Two Helices on a Mostly Greasy Face: Learning What a Bacterial Protein Wants from a Binder

The surface to cover is one face of a DUF4160 domain-containing protein from Lactobacillus. Its centre is a target helix that presents Phe63, Tyr67 and Leu70, a mostly greasy stripe, with His59, Glu60 and Arg66 adding polar and charged spots. Beside it lie Met6, Ile7 and Phe10 from the target's strands, and Gly8 in a loop.

Target sequence: MPKLFMIGAFAIYFWSNESGEPVHVHVAPKRPSSHSVKFWITQDGQVVLANNNLHLSQHEINFLSRYISLQTKYICEKWKEQFGELTFYC

The binder is an 89-residue minibinder that lays two of its helices, helix 1 and helix 3, across that face.

Starting binder sequence: SFSYSDLDEALDKIFKLIQKMMKEGKASEEKISQIKEILKDLYVKAKKDKKANKEFLRMIKMMKAFVADVLKRQFGVDFDFSDLEEEEQ

The two are predicted to dock like this:
């Protein structure tokens, strides 16, 4: 399963078995995990928090959202490479 | 006083400087120096009370990692801010 980025102590990734889902990424400490923060990537290239299962602070969420927002083109390219299509939650 | 609004303002400034370099397609020594100054000011303020500012110091380290990652990946430029990392060891 591809780990897209490491930023500080966080891994940013998506699972290889997410075919048919809207484009999103997970964030977890160190390595991919079942306990993660999830962000949707919108068709406008924005980033929307889906859930915060790590209970990160609002400021950590804002930071991750800003970082991910600079990467949305790359994320969508990797998603399309993996699953063959792009659909968006919003 | 030092607060989350100082962190938010700094993040916004750093984000905008990076966006400008990405739009121009090249790194700017002036903009990189401005980013270093912003991070230095935050770190100096946060270190005045490390215990009370533990989360802020963590966020500043994340901002450093963010800048270093983008500069290296987008422009092949190393971001040298190791003085703060040595103090945190």

Structures and binding effects here are all computed: the effects come from how a structure prediction model judges each interface, and nothing was measured. Each step applies its mutations to the best design so far. Mutations are always in the binder; target residues are called so.

1. Q: On helix 1, Tyr4 packs against target His59. On helix 3, Asp69 hydrogen-bonds to target Tyr67 and rests against it. If Tyr4 to Pro and Asp69 to Glu were made, would binding to the target suffer?
A: Yes, binding is predicted to suffer, and the starting design stays the best so far. Pro4 hardly reaches His59, and Glu69 still lies against Tyr67 but loses the hydrogen bond. Either loss could be the cause; Leu7's new contact with His59 doesn't seem to make up for them.

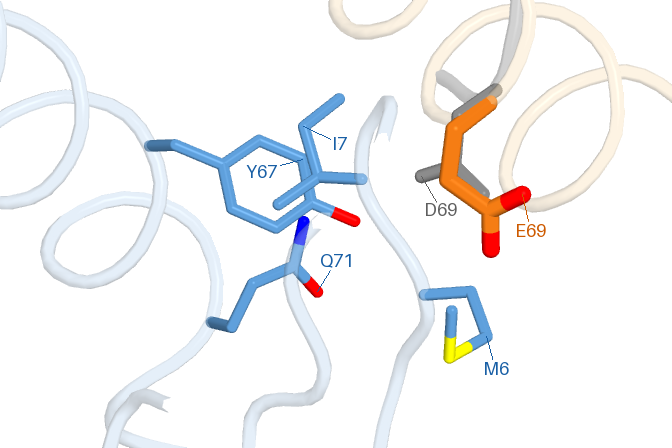
Asp69 to Glu, with the old side chain in gray, the new one in orange and target residues Met6, Ile7, Tyr67 and Gln71 in blue. Here and below, any dashes link polar atoms that lie close in one sampled model; the description keeps to bonds found in a majority of the models.

2. Q: Leu11 on helix 1 packs on target Phe63 and Arg66, while Phe66 on helix 3 nestles among target Phe63, Tyr67 and Leu70. Would Leu11 to Phe plus Phe66 to Tyr disrupt binding to the target?
A: Yes, the model expects binding to be disrupted, so neither mutation is kept. It also gives no trustworthy placement for the new pair, so their contacts can't be read. One possible reason is that tyrosine brings a polar hydroxyl to a greasy spot.

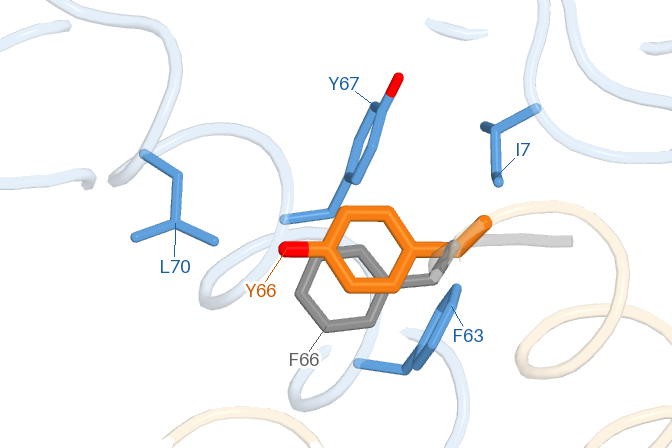
Phe66 to Tyr, shown with target residues Ile7, Phe63, Tyr67 and Leu70.

3. Q: Tyr4 packs on target His59, Ala65 on helix 3 only grazes target Ile7, and Asp69 bonds to target Tyr67. Predict the outcome of Tyr4 to Asn, Ala65 to Asp and Asp69 to Gln on complex formation with the target.
A: Complex formation is predicted to be favoured, and this becomes the best design so far. Asn4 keeps the His59 contact, and Asp65 lightly touches Ile7 and Gly8. Gln69 holds on to Tyr67 and adds a hydrogen bond to the backbone of target Met6. That extra bond may help, though the three mutations can't be separated.

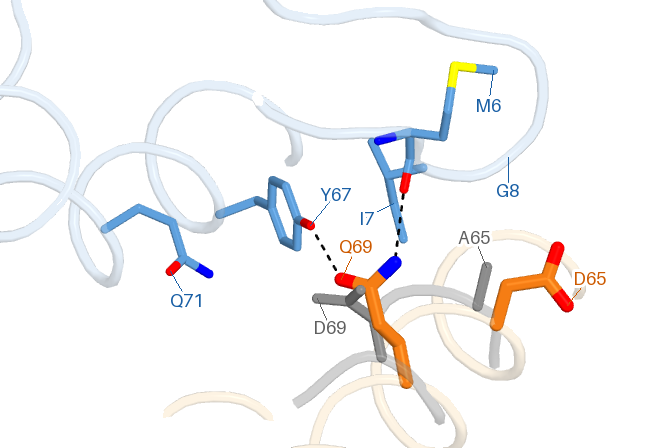
Asp69 to Gln and Ala65 to Asp, near target residues Met6, Ile7, Gly8, Tyr67 and Gln71.

4. Q: Leu11 now touches target Asn62 and Phe63. Phe15, also on helix 1, spans target Phe63, Arg66, Tyr67 and Leu70, and Met62 on helix 3 packs on target Phe10 and Phe63. Is binding to the target worse or better with Leu11 to Ala, Phe15 to Ile and Met62 to Trp?
A: Worse, by prediction, and the best design so far is unchanged. Trp62 gains contact and a hydrogen bond with target Glu60, and Ile15 keeps its neighbours. But the whole pose shifts, and the salt bridges from Asp12 to target Arg66 and from Arg58 to target Glu60 vanish. Losing those charge pairs is a likely cost.

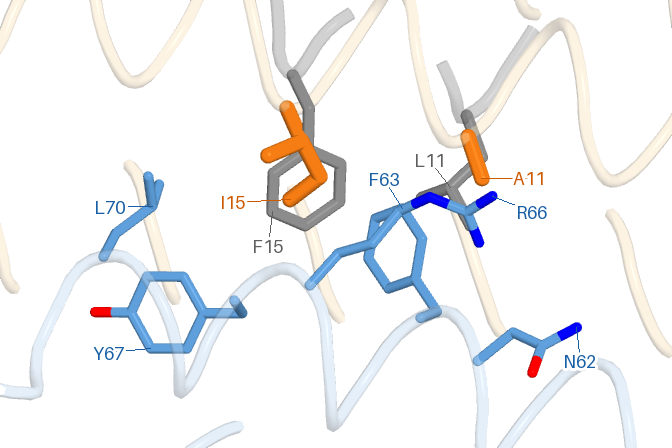
Phe15 to Ile and Leu11 to Ala, with target residues Asn62, Phe63, Arg66, Tyr67 and Leu70.

5. Q: Asp8 on helix 1 hydrogen-bonds to target His59, and Leu11 packs on target Asn62 and Phe63. If Asp8 to Met and Leu11 to Ser were made, would binding to the target suffer?
A: Yes, binding is expected to suffer, and both mutations are dropped. Met8 scarcely meets His59, while Ser11 finds a hydrogen bond to target Tyr67. Methionine can't replace the acid's bond to His59, which may be part of the trouble.

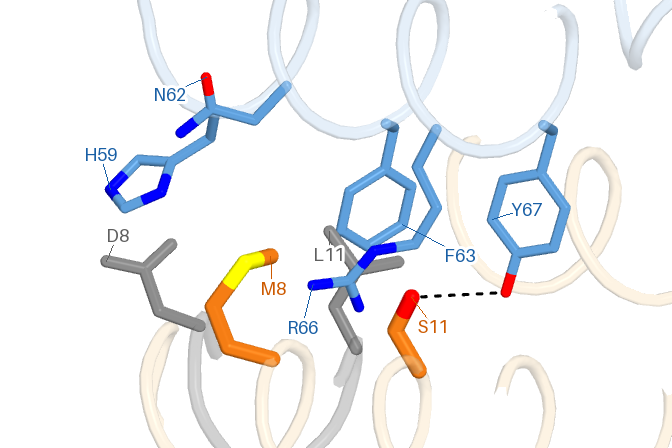
Leu11 to Ser and Asp8 to Met, with target residues His59, Asn62, Phe63, Arg66 and Tyr67.

6. Q: Ile14 and Ile18 sit on helix 1 without any steady contact with the target. Would Ile14 to Leu plus Ile18 to Val disrupt binding to the target?
A: No, the model predicts enhanced binding, and the pair is carried forward. Neither new residue touches the target steadily, and Gln69 even loses its packing on target Tyr67. The contacts don't explain the gain; any benefit is presumably indirect.

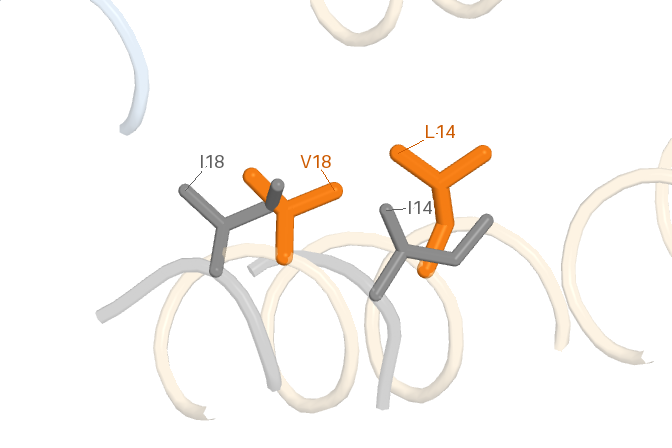
Ile14 to Leu and Ile18 to Val, with no target residue close enough to be drawn.

7. Q: Ser5 and Met22, towards opposite ends of helix 1, have no steady contact with the target in the current model. Predict the outcome of Ser5 to Lys and Met22 to Arg on complex formation with the target.
A: Complex formation is predicted to be disfavoured, so the best design so far stands. Lys5 still meets nothing, and Arg22 only brushes target Leu70. A charged side chain beside a greasy leucine is a poor match, which may contribute.

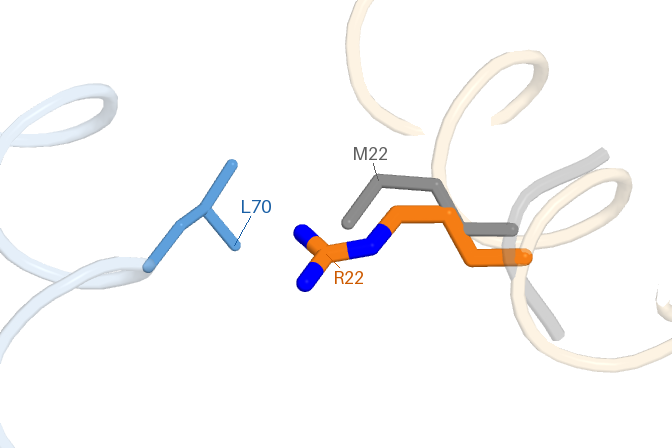
Met22 to Arg, next to target residue Leu70.

8. Q: Glu55 on helix 3 packs on and hydrogen-bonds to target Ser57, and Phe66 fills the space by target Phe63, Tyr67 and Leu70. Is binding to the target worse or better with Glu55 to Arg and Phe66 to Gln?
A: Much worse, according to the prediction, and neither is kept. The model can't place the new side chains with confidence. A polar glutamine where an aromatic ring met greasy neighbours is a plausible culprit, but the change at position 55 may share the blame.

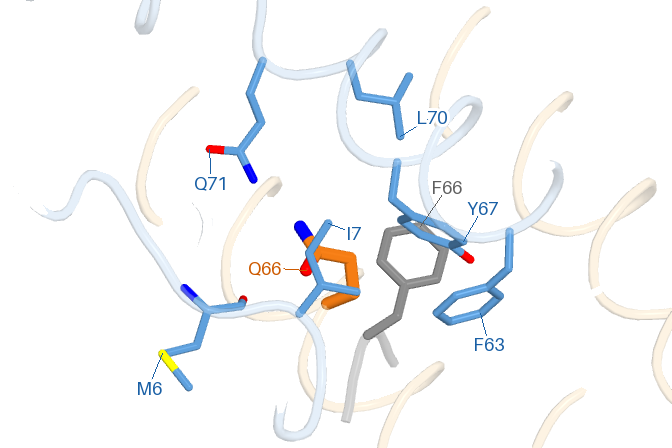
Phe66 to Gln, with target residues Met6, Ile7, Phe63, Tyr67, Leu70 and Gln71.

9. Q: Met59 on helix 3 packs on target His59, Glu60 and Phe63; Arg73, further along, has no steady contact. If Met59 to Asp and Arg73 to Tyr were made, would binding to the target suffer?
A: Yes, and the predicted loss is large, so the best design so far remains. No reliable pose emerges to show new contacts. Asp59 would put a negative charge near the negative Glu60 and give up a greasy side chain, a likely problem.

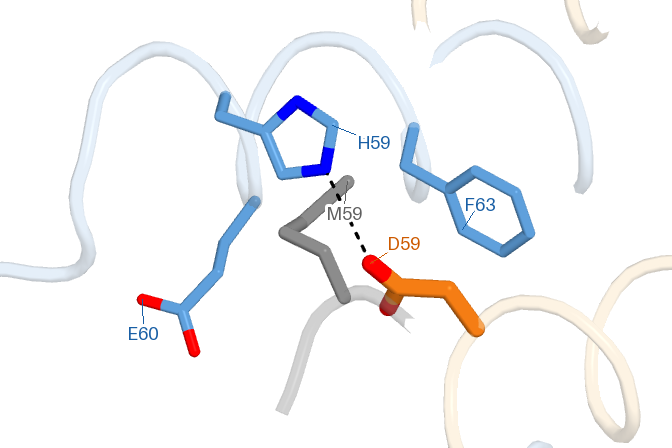
Met59 to Asp, with target residues His59, Glu60 and Phe63.

10. Q: Asp12 on helix 1 forms a salt bridge with target Arg66, and Phe66 packs on target Phe63, Tyr67 and Leu70. Would Asp12 to Asn plus Phe66 to Asp disrupt binding to the target?
A: Yes, binding is predicted to be badly disrupted, and both are discarded. Again the modelled pose is too uncertain to read. Asparagine lacks the charge for a salt bridge, and aspartate brings charge to a greasy spot; either could hurt.

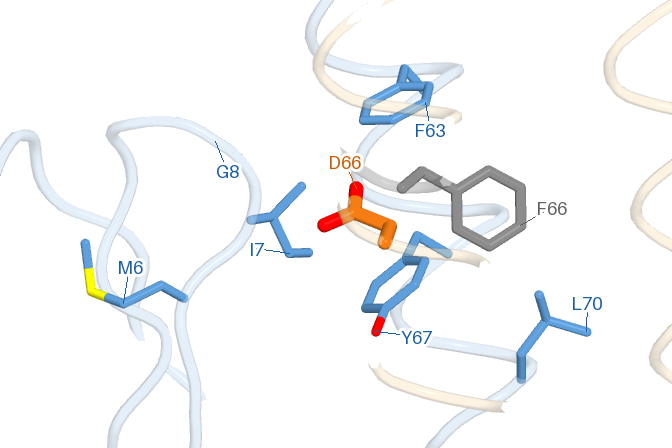
Phe66 to Asp, with target residues Met6, Ile7, Gly8, Phe63, Tyr67 and Leu70.

11. Q: Phe15 packs on target Phe63, Arg66 and Tyr67, Gln19 on helix 1 lies against target Leu70, and Glu55 holds target Ser57. Predict the outcome of Phe15 to Leu, Gln19 to Ile and Glu55 to Ser on complex formation with the target.
A: Complex formation is predicted to be strongly disfavoured, and the best design so far doesn't change. Leu15 keeps only Arg66, Ile19 has no steady contact, and Ser55 bonds to target Glu60 instead of Ser57. Leucine, smaller and without a ring, probably covers less than phenylalanine did.

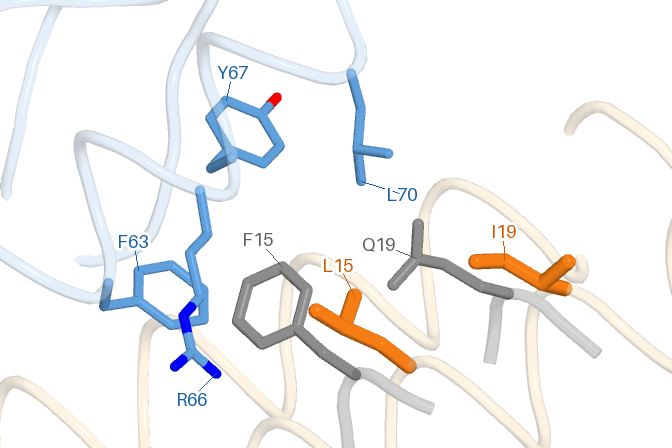
Phe15 to Leu and Gln19 to Ile, with target residues Phe63, Arg66, Tyr67 and Leu70.

12. Q: Leu11 packs on target Phe63, and Lys61 on helix 3 packs on target Gly8. Is binding to the target worse or better with Leu11 to Ser and Lys61 to Glu?
A: Better, the model predicts, and this is the new best design so far. Oddly, both new residues barely meet their old partners, and Phe66 lets go of Phe63, while Met62 gains target Leu64. The contacts don't account for the improvement, nor show which mutation brings it.

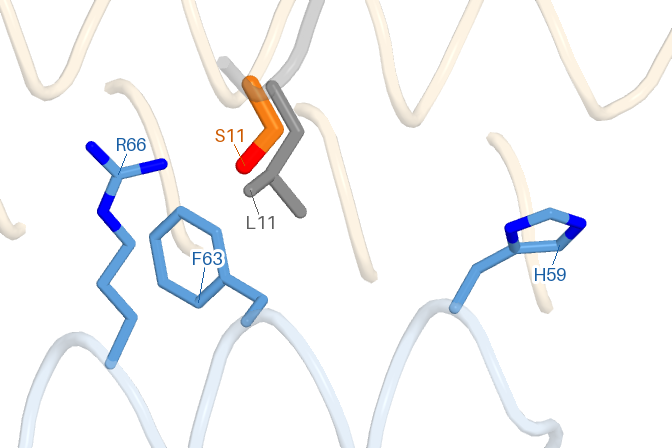
Leu11 to Ser, near target residues His59, Phe63 and Arg66.

13. Q: Asp8 hydrogen-bonds to target His59, and Gln19 packs on target Leu70. If Asp8 to His and Gln19 to Asp were made, would binding to the target suffer?
A: Yes, a loss of binding is predicted, and neither mutation is retained. His8 only skims His59, with no hydrogen bond, and Asp19 has no steady contact. As with methionine at position 8, the acid's bond to His59 is gone, which may matter.

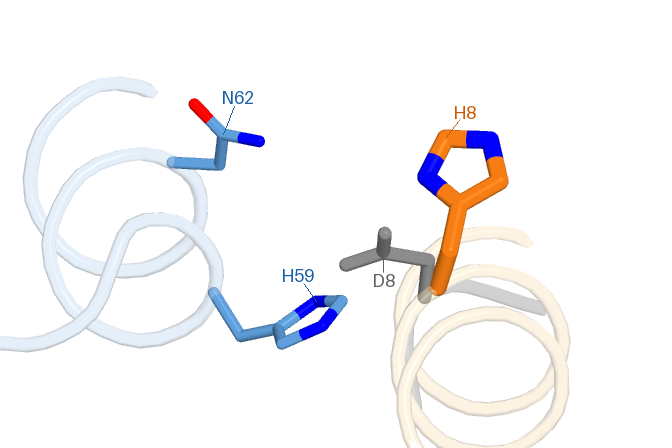
Asp8 to His, with target residues His59 and Asn62.

14. Q: Phe15 spans target Phe63, Arg66, Tyr67 and Leu70, while Phe66 now packs on target Tyr67 and Leu70. Would Phe15 to Val plus Phe66 to Tyr disrupt binding to the target?
A: Yes, severely, by the model's reckoning, so the best design so far holds its place. Tyr66 keeps both neighbours, but Val15 loses Phe63, and Gln69 loses its hydrogen bond to Tyr67. Valine is probably too small to do phenylalanine's job.

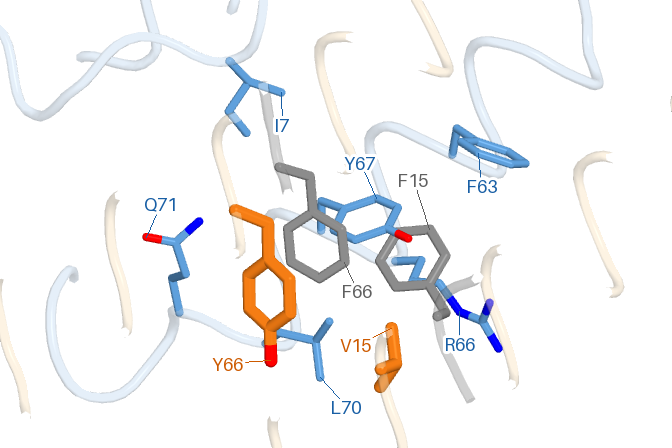
Phe66 to Tyr and Phe15 to Val, with target residues Ile7, Phe63, Arg66, Tyr67, Leu70 and Gln71.

15. Q: Glu61 lightly touches target Gly8, and Phe66 packs on target Tyr67 and Leu70. Predict the outcome of Glu61 to Asp and Phe66 to Ile on complex formation with the target.
A: Complex formation is predicted to be heavily disfavoured, and the pair is set aside. Ile66 meets target Ile7 and Tyr67 but not Leu70, and Phe15 loses Phe63. Isoleucine is greasy but has no aromatic ring, which may be what is missed.

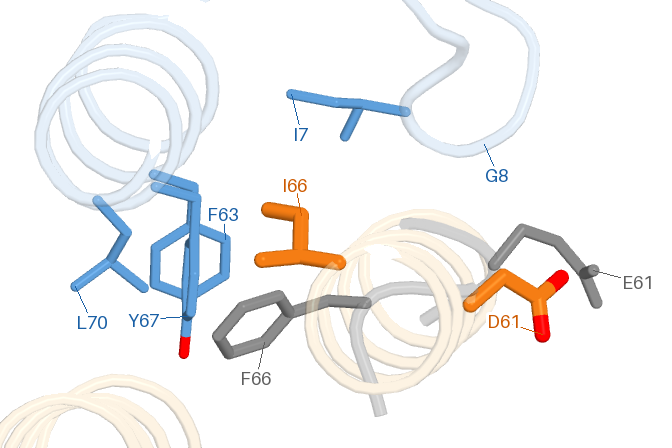
Phe66 to Ile and Glu61 to Asp, with target residues Ile7, Gly8, Phe63, Tyr67 and Leu70.

16. Q: Met63 on helix 3 packs on target Phe63, and Gln69 hydrogen-bonds to both target Tyr67 and the backbone of target Met6. Is binding to the target worse or better with Met63 to Val and Gln69 to Phe?
A: Far worse, on the model's prediction, and nothing is carried forward. Val63 turns up against Tyr67 instead, and Phe69 packs on target Phe5 and Gln71. A phenylalanine side chain can't make glutamine's hydrogen bonds, a likely part of the loss.

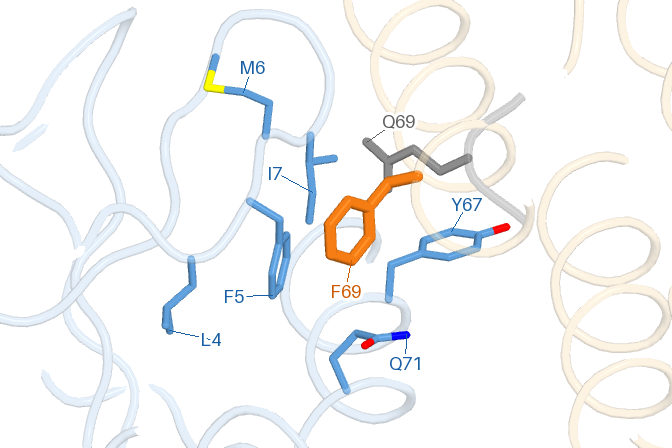
Gln69 to Phe, with target residues Leu4, Phe5, Met6, Ile7, Tyr67 and Gln71.

17. Q: Glu55 hydrogen-bonds to target Ser57, and Met63 packs on target Phe63. If Glu55 to Tyr and Met63 to Tyr were made, would binding to the target suffer?
A: Yes, binding is predicted to weaken, and the best design so far is kept. The new residues look well placed: Tyr55 keeps its bond and adds contact with Glu60, and Tyr63 stays on Phe63. The cost may lie with their neighbours, as Met59 loses Phe63 and Met62 loses Glu60 and Leu64.

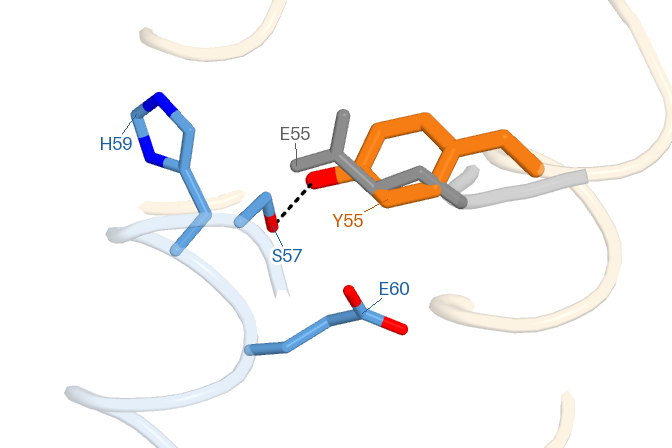
Glu55 to Tyr, with target residues Ser57, His59 and Glu60.

18. Q: Arg58 on helix 3 forms a salt bridge with target Glu60, and Asp65 hydrogen-bonds to the backbone of target Gly8. Would Arg58 to Lys plus Asp65 to Asn disrupt binding to the target?
A: Yes, the prediction is for disrupted binding, and neither is adopted. Yet Lys58 keeps the salt bridge, and Asn65 keeps its bond and adds packing on Ile7 and Gly8. Met62 does lose Ile7 and Glu60, but the contacts give no clear reason.

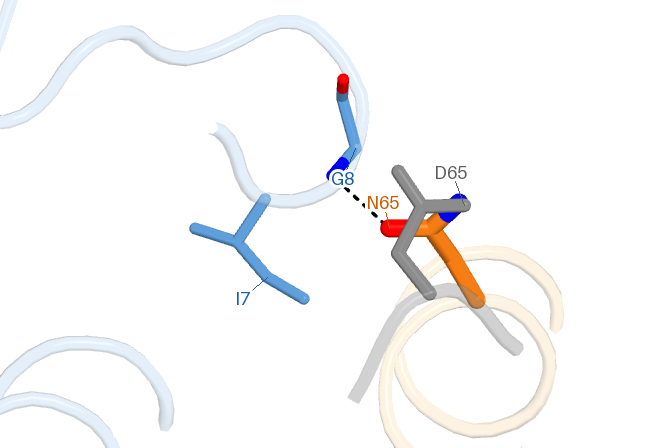
Asp65 to Asn, beside target residues Ile7 and Gly8.

The overall best is therefore the design from step 12, predicted to bind far better than the start. It carries Asn4, Ser11, Leu14, Val18, Glu61, Asp65 and Gln69.

Final binder sequence: SFSNSDLDEASDKLFKLVQKMMKEGKASEEKISQIKEILKDLYVKAKKDKKANKEFLRMIEMMKDFVAQVLKRQFGVDFDFSDLEEEEQ

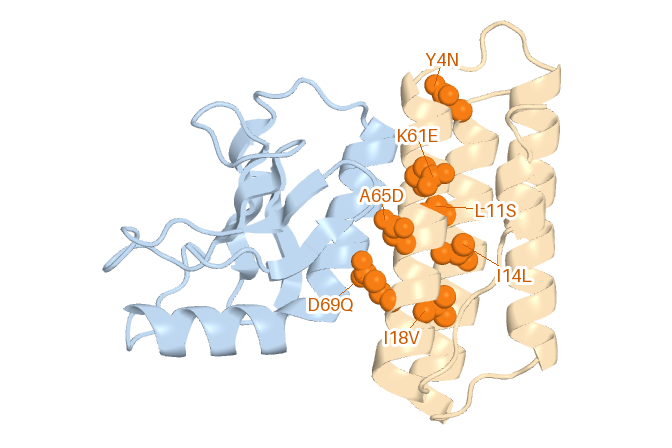
The whole final complex, with the target in pale blue, the binder in pale orange and the side chains that differ from the start as orange spheres.

What does this target want from a binder? The predictions favor large aromatic side chains at positions 15 and 66, against the target's Phe63, Tyr67 and Leu70. Every replacement tried at either position, greasy or polar, came in a losing step, though always with company. They also favor methionine at 59, 62 and 63, around Phe63.

Around that core, they favor matched polar partners: an acid at 8 for His59, an acid at 12 for Arg66, and a glutamine at 69 for Tyr67 and the backbone of Met6. Arg58 pairs with Glu60, Asp65 with the backbone of Gly8, and Glu55 with Ser57, but changes there lost even when such bonds survived, so the reasons are less sure. Gln19, beside Leu70, also looks worth keeping.

The things to avoid, as far as the model can tell, are charge or extra polarity at 66, a negative charge at 59 near Glu60, and smaller side chains at 15. Position 11 is more forgiving: serine there appeared in both a losing and a winning pair. And the swaps at 14 and 18 are a reminder that residues away from the target may matter too, even when the contacts can't say why.